# Substitutions in a minibinder against a Sphingobacteriaceae response regulator

The target is a response regulator from a Sphingobacteriaceae bacterium, possibly one domain of it.

Target sequence: MRKILVIDDDTGVLELVEEILNYEGYQVVPLTFCQDILLTISQYDPALIIMDYFLNGINGGALCQLIKQTDATAHLPVLLYSAYPDIKRDLDHFGCDAFLAKPFDITELTQTVSTLLQMNADFLI

Starting binder sequence: DERRRKRRAVLRLLLDLAKSGNFEGIKELYDEILSDPDVDPEDIRFFQYVFSFLWEAAKKKQKQ

Predicted starting complex, target first:
Amino acid sequence: MRKILVIDDDTGVLELVEEILNYEGYQVVPLTFCQDILLTISQYDPALIIMDYFLNGINGGALCQLIKQTDATAHLPVLLYSAYPDIKRDLDHFGCDAFLAKPFDITELTQTVSTLLQMNADFLI
Amino acid sequence: DERRRKRRAVLRLLLDLAKSGNFEGIKELYDEILSDPDVDPEDIRFFQYVFSFLWEAAKKKQKQ
């Protein structure tokens, strides 16, 4: 079963997202913080990474850039979400594959995740 | 534990109601949770957050 890594220091949002994805049949690795994203990816081997843009002193966009600039991880789809929709204008700079403005609808989340997971599956063929 | 199982079950009911667009059902379940003396205060805070999140997302969708 393919894993979805979800990183968000807001435990309420994190638990909600985990349950939504579990309800749809996905396996979720929920983390409230991430010191080393590349090590974390190596440890959990996720098929998709979901991050809050504002991660308690760490910029999720900067983590996304690092993922995309690293050959071993650049193929992994990254979904960013934020309460601040204005960062939509800067998404090309971060290189994320999708963005959701909080609060997002359940269907917005599950449809985006399904699309991104299909994108990764196509890469590996 | 039993508390975690109950919280997950209630959250699933809220998600079912949200997917069907049943906002009156969401409010009724939320009010029932807030009035239940056996619900752990930490769980009340969690459901207050979840309700606000689902309610605001639904209001945003209705304005489309």
């Amino acid at each position: 079963m393919r894993k979805i890594l979800v990183i968000d220091d807001d435990t309420g949002v994190l638990e909600l997202v985990e349950e939504i994805l579990n309800y749809e049949g996905y396996q979720v690795v929920p983390l409230t913080f991430c010191q080393d994203i590349l090590l974390t990816i190596s440890q959990y081997d996720p098929a998709l990474i979901i991050m809050d843009y504002f991660l308690n002193g760490i910029n999720g966009g900067a983590l996304c850039q690092l993922i995309k600039q690293t050959d071993a991880t650049a193929h992994l789809p990254v979904l960013l979400y934020s309460a601040y929709p204005d960062i939509k204008r800067d998404l090309d700079h971060f290189g994320c594959d999708a963005f959701l403005a909080k609060p997002f609808d359940i269907t917005e989340l599950t449809q985006t995740v399904s699309t991104l997971l299909q994108m990764n599956a196509d890469f590996l063929i | 534990d039993e508390r975690r199982r109950k919280r997950r079950a209630v959250l699933r009911l809220l998600l079912d109601l949200a997917k069907s667009g049943n906002f009156e059902g969401i409010k009724e379940l939320y009010d029932e949770i807030l009035s239940d003396p056996d619900v752990d205060p930490e769980d009340i805070r969690f459901f207050q957050y979840v309700f606000s999140f689902l309610w605001e997302a639904a209001k945003k969708k209705q304005k489309q």

Every structure and binding effect described here is a computed prediction, not a measurement.

## Design 1

R12E + Y49L leaves predicted binding about unchanged, and the start remains the working design. In binder helix 1, E12 gives up arginine's contact with target Y23 and sits near the like-charged target E19. In helix 3, L49 covers target G12 and V13 as tyrosine did, suggesting that an aromatic ring is dispensable there.

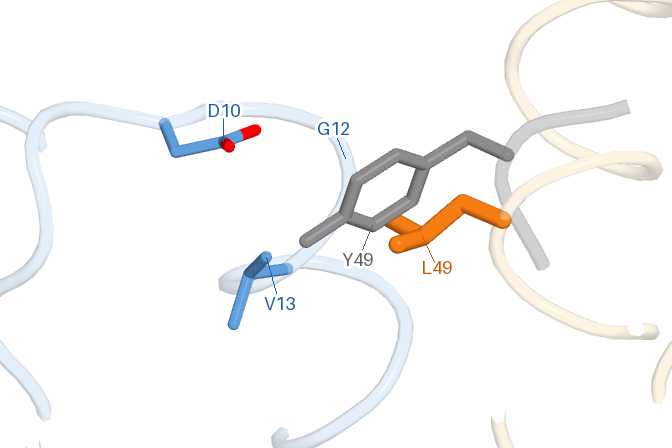
Y49L beside target D10, G12 and V13, with the old side chain gray, the new one orange and target residues blue. Throughout, dashed lines are the polar contacts of just the one model drawn; the text follows the consensus of the predictions, so the two can differ.

## Design 2

F46H + E56F is predicted to weaken binding. Binder F46 lies against target G12 and E15, while binder E56 only grazes target P103. The more polar histidine may cover the first patch less well, but the variant cannot be placed reliably, so its contacts are unknown.

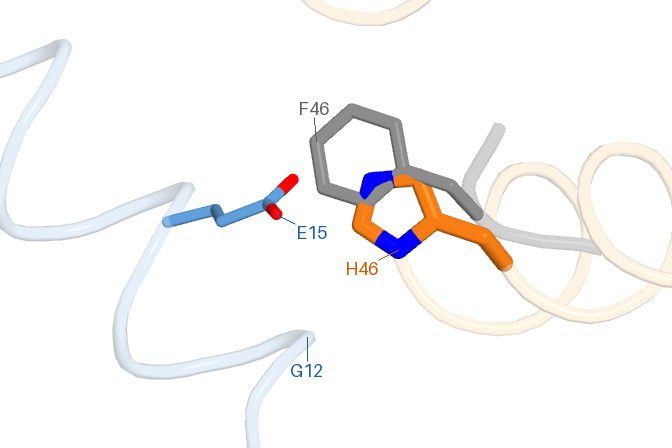
F46H with target G12 and E15.

## Design 3

R7A + E56H ranks lower than the working design. Alanine cannot form the salt bridge from binder R7 to target E15, a plausible cost. The binding geometry is uncertain, however, and the histidine may contribute.

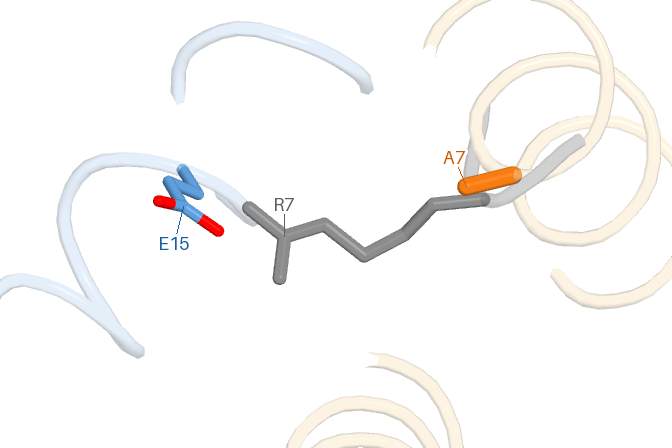
R7A with target E15.

## Design 4

R7V + Y49W + E56L is a large predicted loss. Valine removes the charge facing target E15, and tryptophan adds bulk by target G12 and V13. No dependable model of the complex emerges to separate these effects from that of E56L.

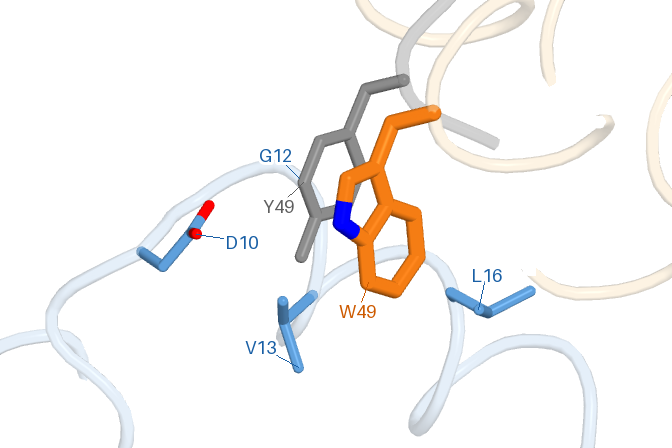
Y49W with target D10, G12, V13 and L16.

## Design 5

L15M + F46L + A57G is expected to hurt binding. The substitutions alter nonpolar contacts from binder L15 to target E19, I20 and I106, from F46 to target G12 and E15, and from A57 to target P103. Glycine may also destabilize helix 3, though the variant's placement is too uncertain to identify a cause.

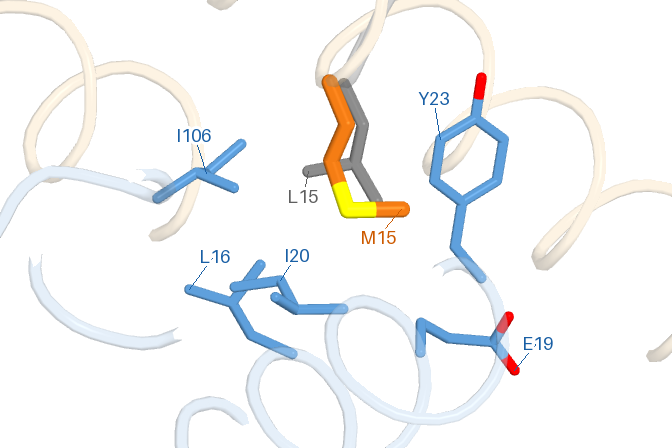
L15M with target L16, E19, I20, Y23 and I106.

## Design 6

R7E + Y49R gives a poorer predicted binder. The charge reversal would oppose target E15, and any attraction between binder R49 and target D10 appears insufficient to compensate. Both points are inferences, since the complex is not modelled reliably.

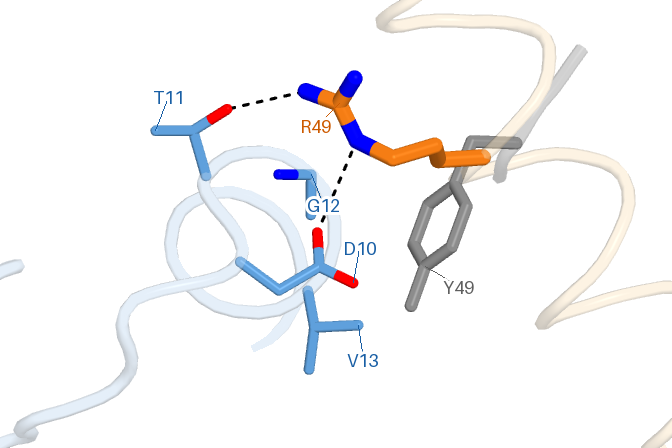
Y49R with target D10, T11, G12 and V13.

## Design 7

K19L + Y49Q is predicted to strengthen binding and becomes the working design. Binder L19 loses lysine's salt bridge to target E24 but keeps target Y23 and I106, whose hydrophobic surfaces should suit leucine. Binder Q49 trades contact with target V13 for hydrogen bonds to target D10 and the G12 backbone.

Elsewhere, binder R8 pairs with target E18 and binder L11 reaches target E15 and L16. Binder D16 loses its hydrogen bond to target Y23, and binder L54 leaves target I106. Either substitution could account for the gain.

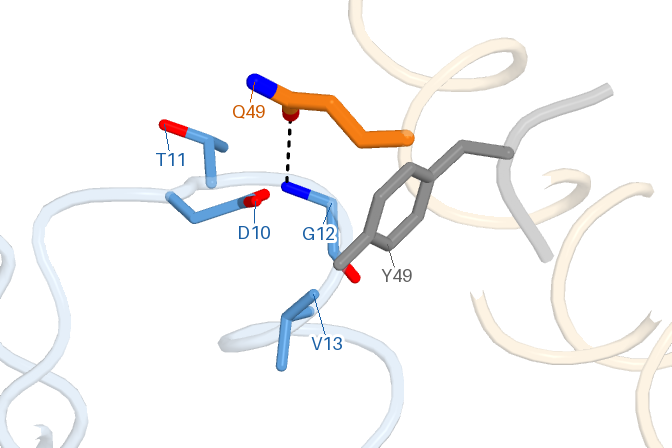
Y49Q with target D10, T11, G12 and V13.

## Design 8

L15I + D16E + Y30L yields a large predicted gain, and all three are carried forward. Binder I15 retains target E19 and I20 and adds target L16 and I106, suggesting that its branched shape fits this largely hydrophobic patch. The longer binder E16 reaches target Y23. L30, in helix 2, has no persistent target contact, so any effect is probably indirect.

In helix 3, L54 regains target I106, A57 adds target F104, and K60 hydrogen-bonds to the target A101 backbone, while helix 1 loses the bridge from R8 to target E18. No single substitution can be credited.

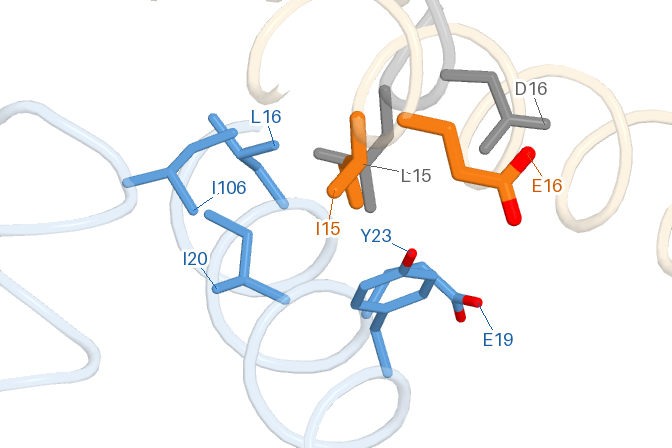
L15I + D16E with target L16, E19, I20, Y23 and I106.

## Design 9

R7L + L19N + A57V ranks far below the new working design. It removes the charge that pairs with target E15, makes the side chain facing target Y23 and I106 polar, and enlarges the one against target P103 and F104. Each could be harmful, but no trustworthy geometry is available to show which.

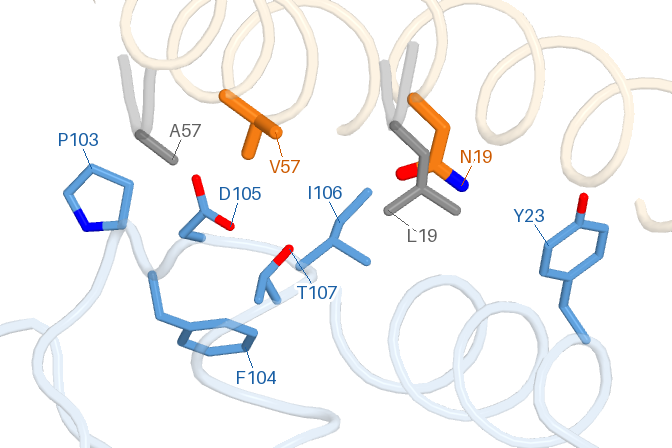
L19N + A57V with target Y23, P103, F104, D105 and I106.

## Design 10

L19A + K60H is predicted to weaken binding greatly. Binder A19 loses target Y23 and only brushes I106. Binder H60 lacks lysine's hydrogen bonds to the backbone of target A101 and P103. Both side chains appear too short to do their predecessors' work.

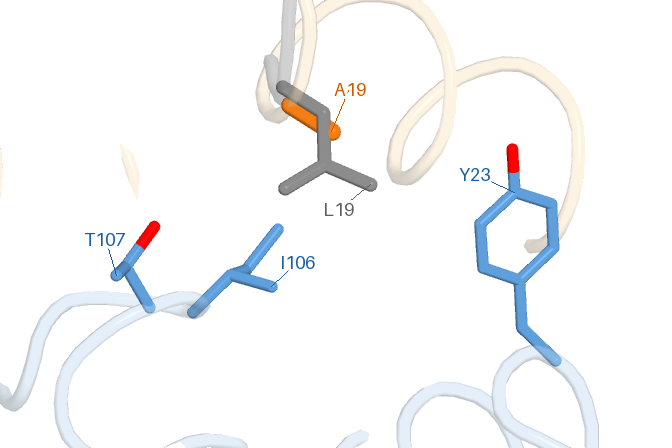
L19A with target Y23, I106 and T107.

## Design 11

I15F + L19Q is a much poorer predicted binder. Binder F15 gains target Y23 but loses target L16, and binder Q19 loses target I106. Binder R12 and E16 also leave target Y23, so the ring may displace its neighbours, while glutamine probably suits the hydrophobic surface less well than leucine.

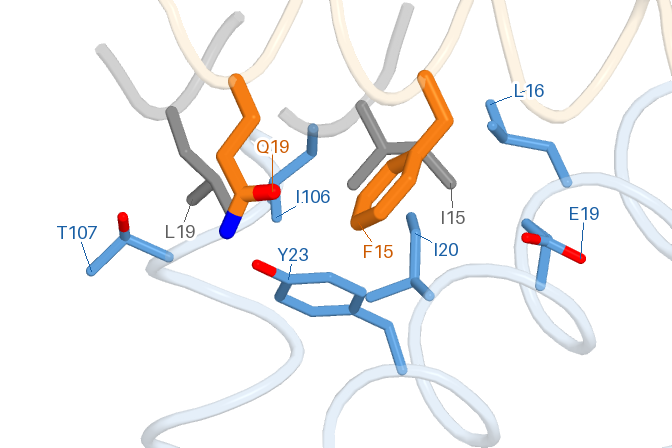
I15F + L19Q with target L16, E19, I20, Y23 and I106.

## Design 12

L19E + Q49E is expected to hurt binding severely. Binder E19 keeps target I106 but loses Y23 and lies near the negative target E24. Binder E49 loses target G12 and the hydrogen bond to target D10, which glutamine's amide can donate but a carboxylate cannot. The acidic target surface probably disfavors both new charges.

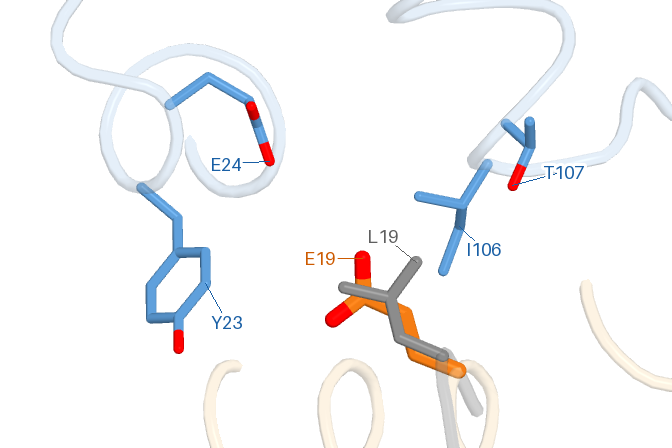
L19E with target Y23, E24, I106 and T107.

## Design 13

R12A + Q49M ranks about level with the working design and is not adopted. Binder A12 loses arginine's salt bridge to target E19 and its contact with target Y23. Binder M49 exchanges the hydrogen bond to target D10 for nonpolar contact with G12 and V13. As in design 1, these two positions tolerate joint replacement, although opposing effects could cancel.

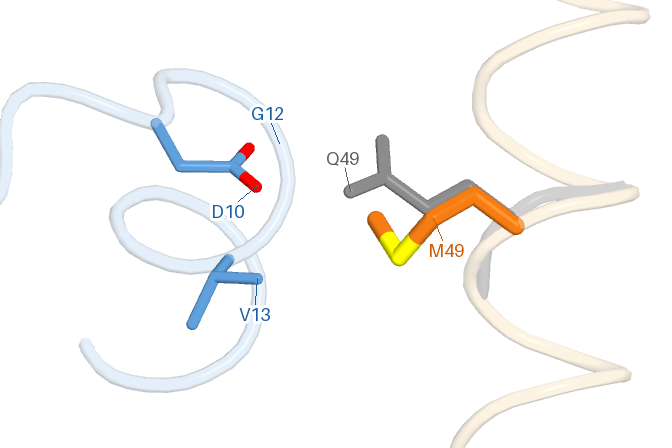
Q49M with target D10, G12 and V13.

## Design 14

With Q49F + V50G + K60D, the predicted loss is large. Phenylalanine cannot hydrogen-bond to target D10, nor can aspartate donate to the backbone of target A101 and P103. Glycine removes a light touch on target L16 and may loosen helix 3. The variant has no well-defined placement, so these explanations are tentative.

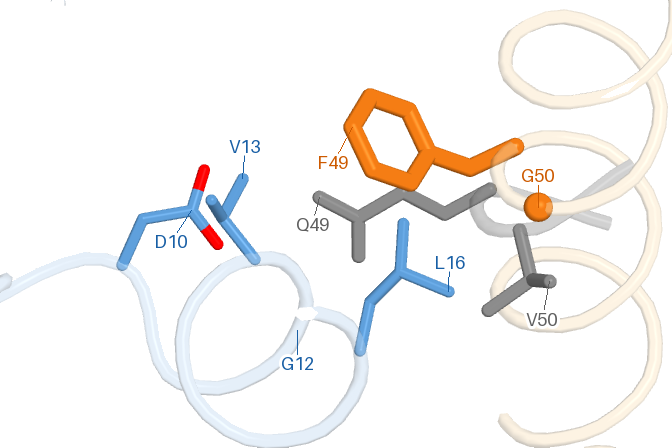
Q49F + V50G with target D10, G12, V13 and L16.

## Design 15

L19R + A57R ranks far lower. Arginine at binder position 19 could in principle reach target E24, as the starting lysine did, but at position 57 it puts a long, charged chain where a methyl group met target P103 and F104. Crowding is plausible, though the modelled arrangement is too doubtful to confirm it.

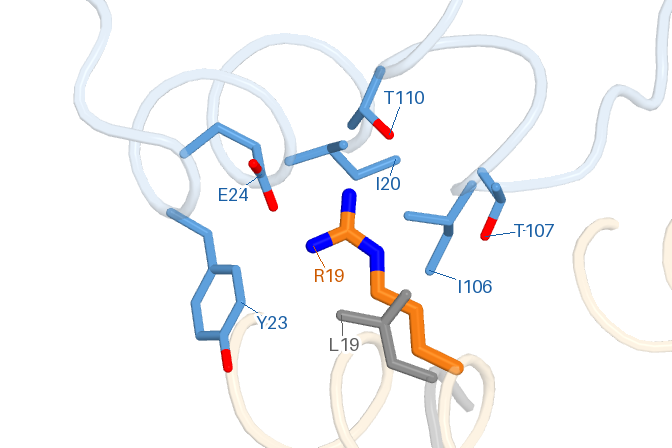
L19R, laid onto the working design's pose, with target I20, Y23, E24 and I106.

## Design 16

R7K + K61A is predicted to weaken binding. Binder K7 preserves the salt bridge to target E15, whereas A61 loses the one to target D105, and binder L11 loses contact with target E15. The missing bridge is the simplest explanation, but lysine may also be an imperfect replacement for arginine.

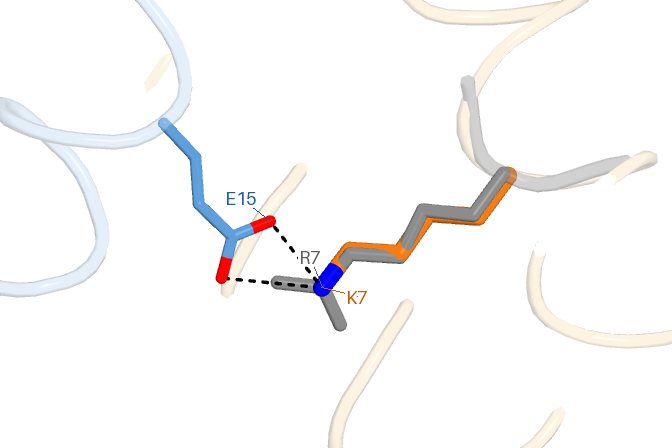
R7K with target E15.

## Design 17

L19F + A57I brings a large predicted loss. Binder F19 adds target I20 and E24 to its contacts, but binder I15 loses target L16 and I106. Binder I57 meets target D105 instead of P103 and F104. The added bulk seems to disturb the close fit of both helices.

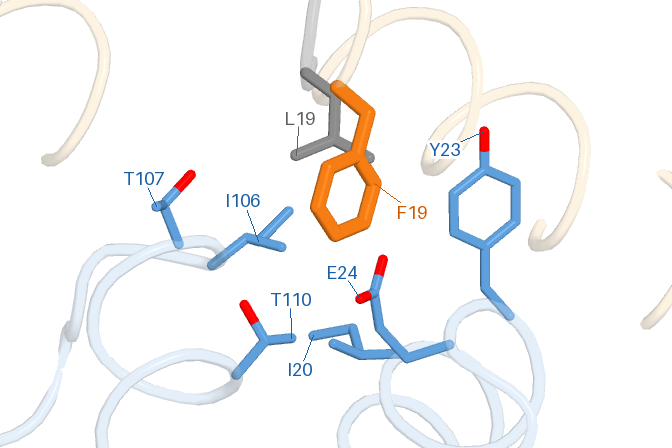
L19F with target I20, Y23, E24 and I106.

## Design 18

V50I + A58H is a better predicted binder and becomes the working design. With its extra carbon, binder I50 rests firmly against target L16, which valine only skims. Neither alanine nor histidine at binder position 58 makes a lasting target contact. Improved hydrophobic packing is therefore the likelier cause, although V50I is not tested alone.

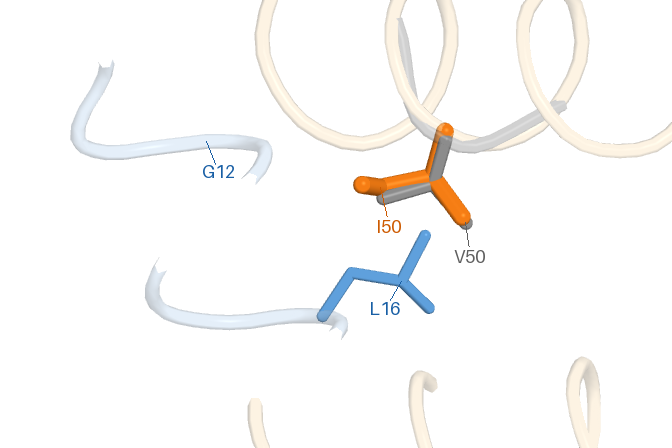
V50I with target G12 and L16.

## Final design

Design 18 is the best overall. It carries L15I + D16E + K19L + Y30L + Y49Q + V50I + A58H, ranks far higher than the start, and has a confidently predicted interface.

Final binder sequence: DERRRKRRAVLRLLIELALSGNFEGIKELLDEILSDPDVDPEDIRFFQQIFSFLWEAHKKKQKQ

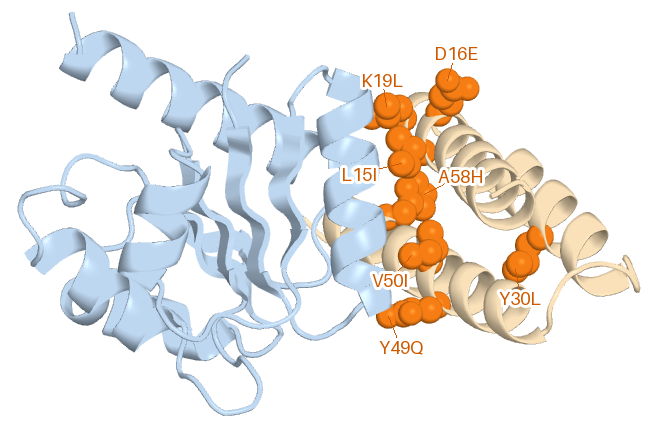
The final complex, with the target pale blue, the binder pale orange and side chains that differ from the start as orange spheres.

## What the predictions favor

The predictions favor closely fitted hydrophobic side chains from binder helices 1 and 3 over target L16, I20, Y23, P103, F104 and I106. These are isoleucine at binder positions 15 and 50, leucine at 19 and a small alanine at 57, supported by the unvaried L11, F53 and L54. Binder F46 covers target G12 and E15, and binder E16 lies against target Y23.

Around this core, they favor positive charges and hydrogen-bond donors: binder R7 for target E15, K61 for target D105, and K60 for the backbone of target A101 and P103. Binder position 49 accommodates glutamine, which bonds to target D10, or a nonpolar chain such as methionine. Position 12 appears tolerant.

Substitutions to avoid are those that remove these positive charges, add acids at binder positions 19 or 49, put an aromatic ring at 15, replace A57, or exchange L19 for a smaller, polar or aromatic residue. Because every design combines substitutions, each individual preference remains an inference.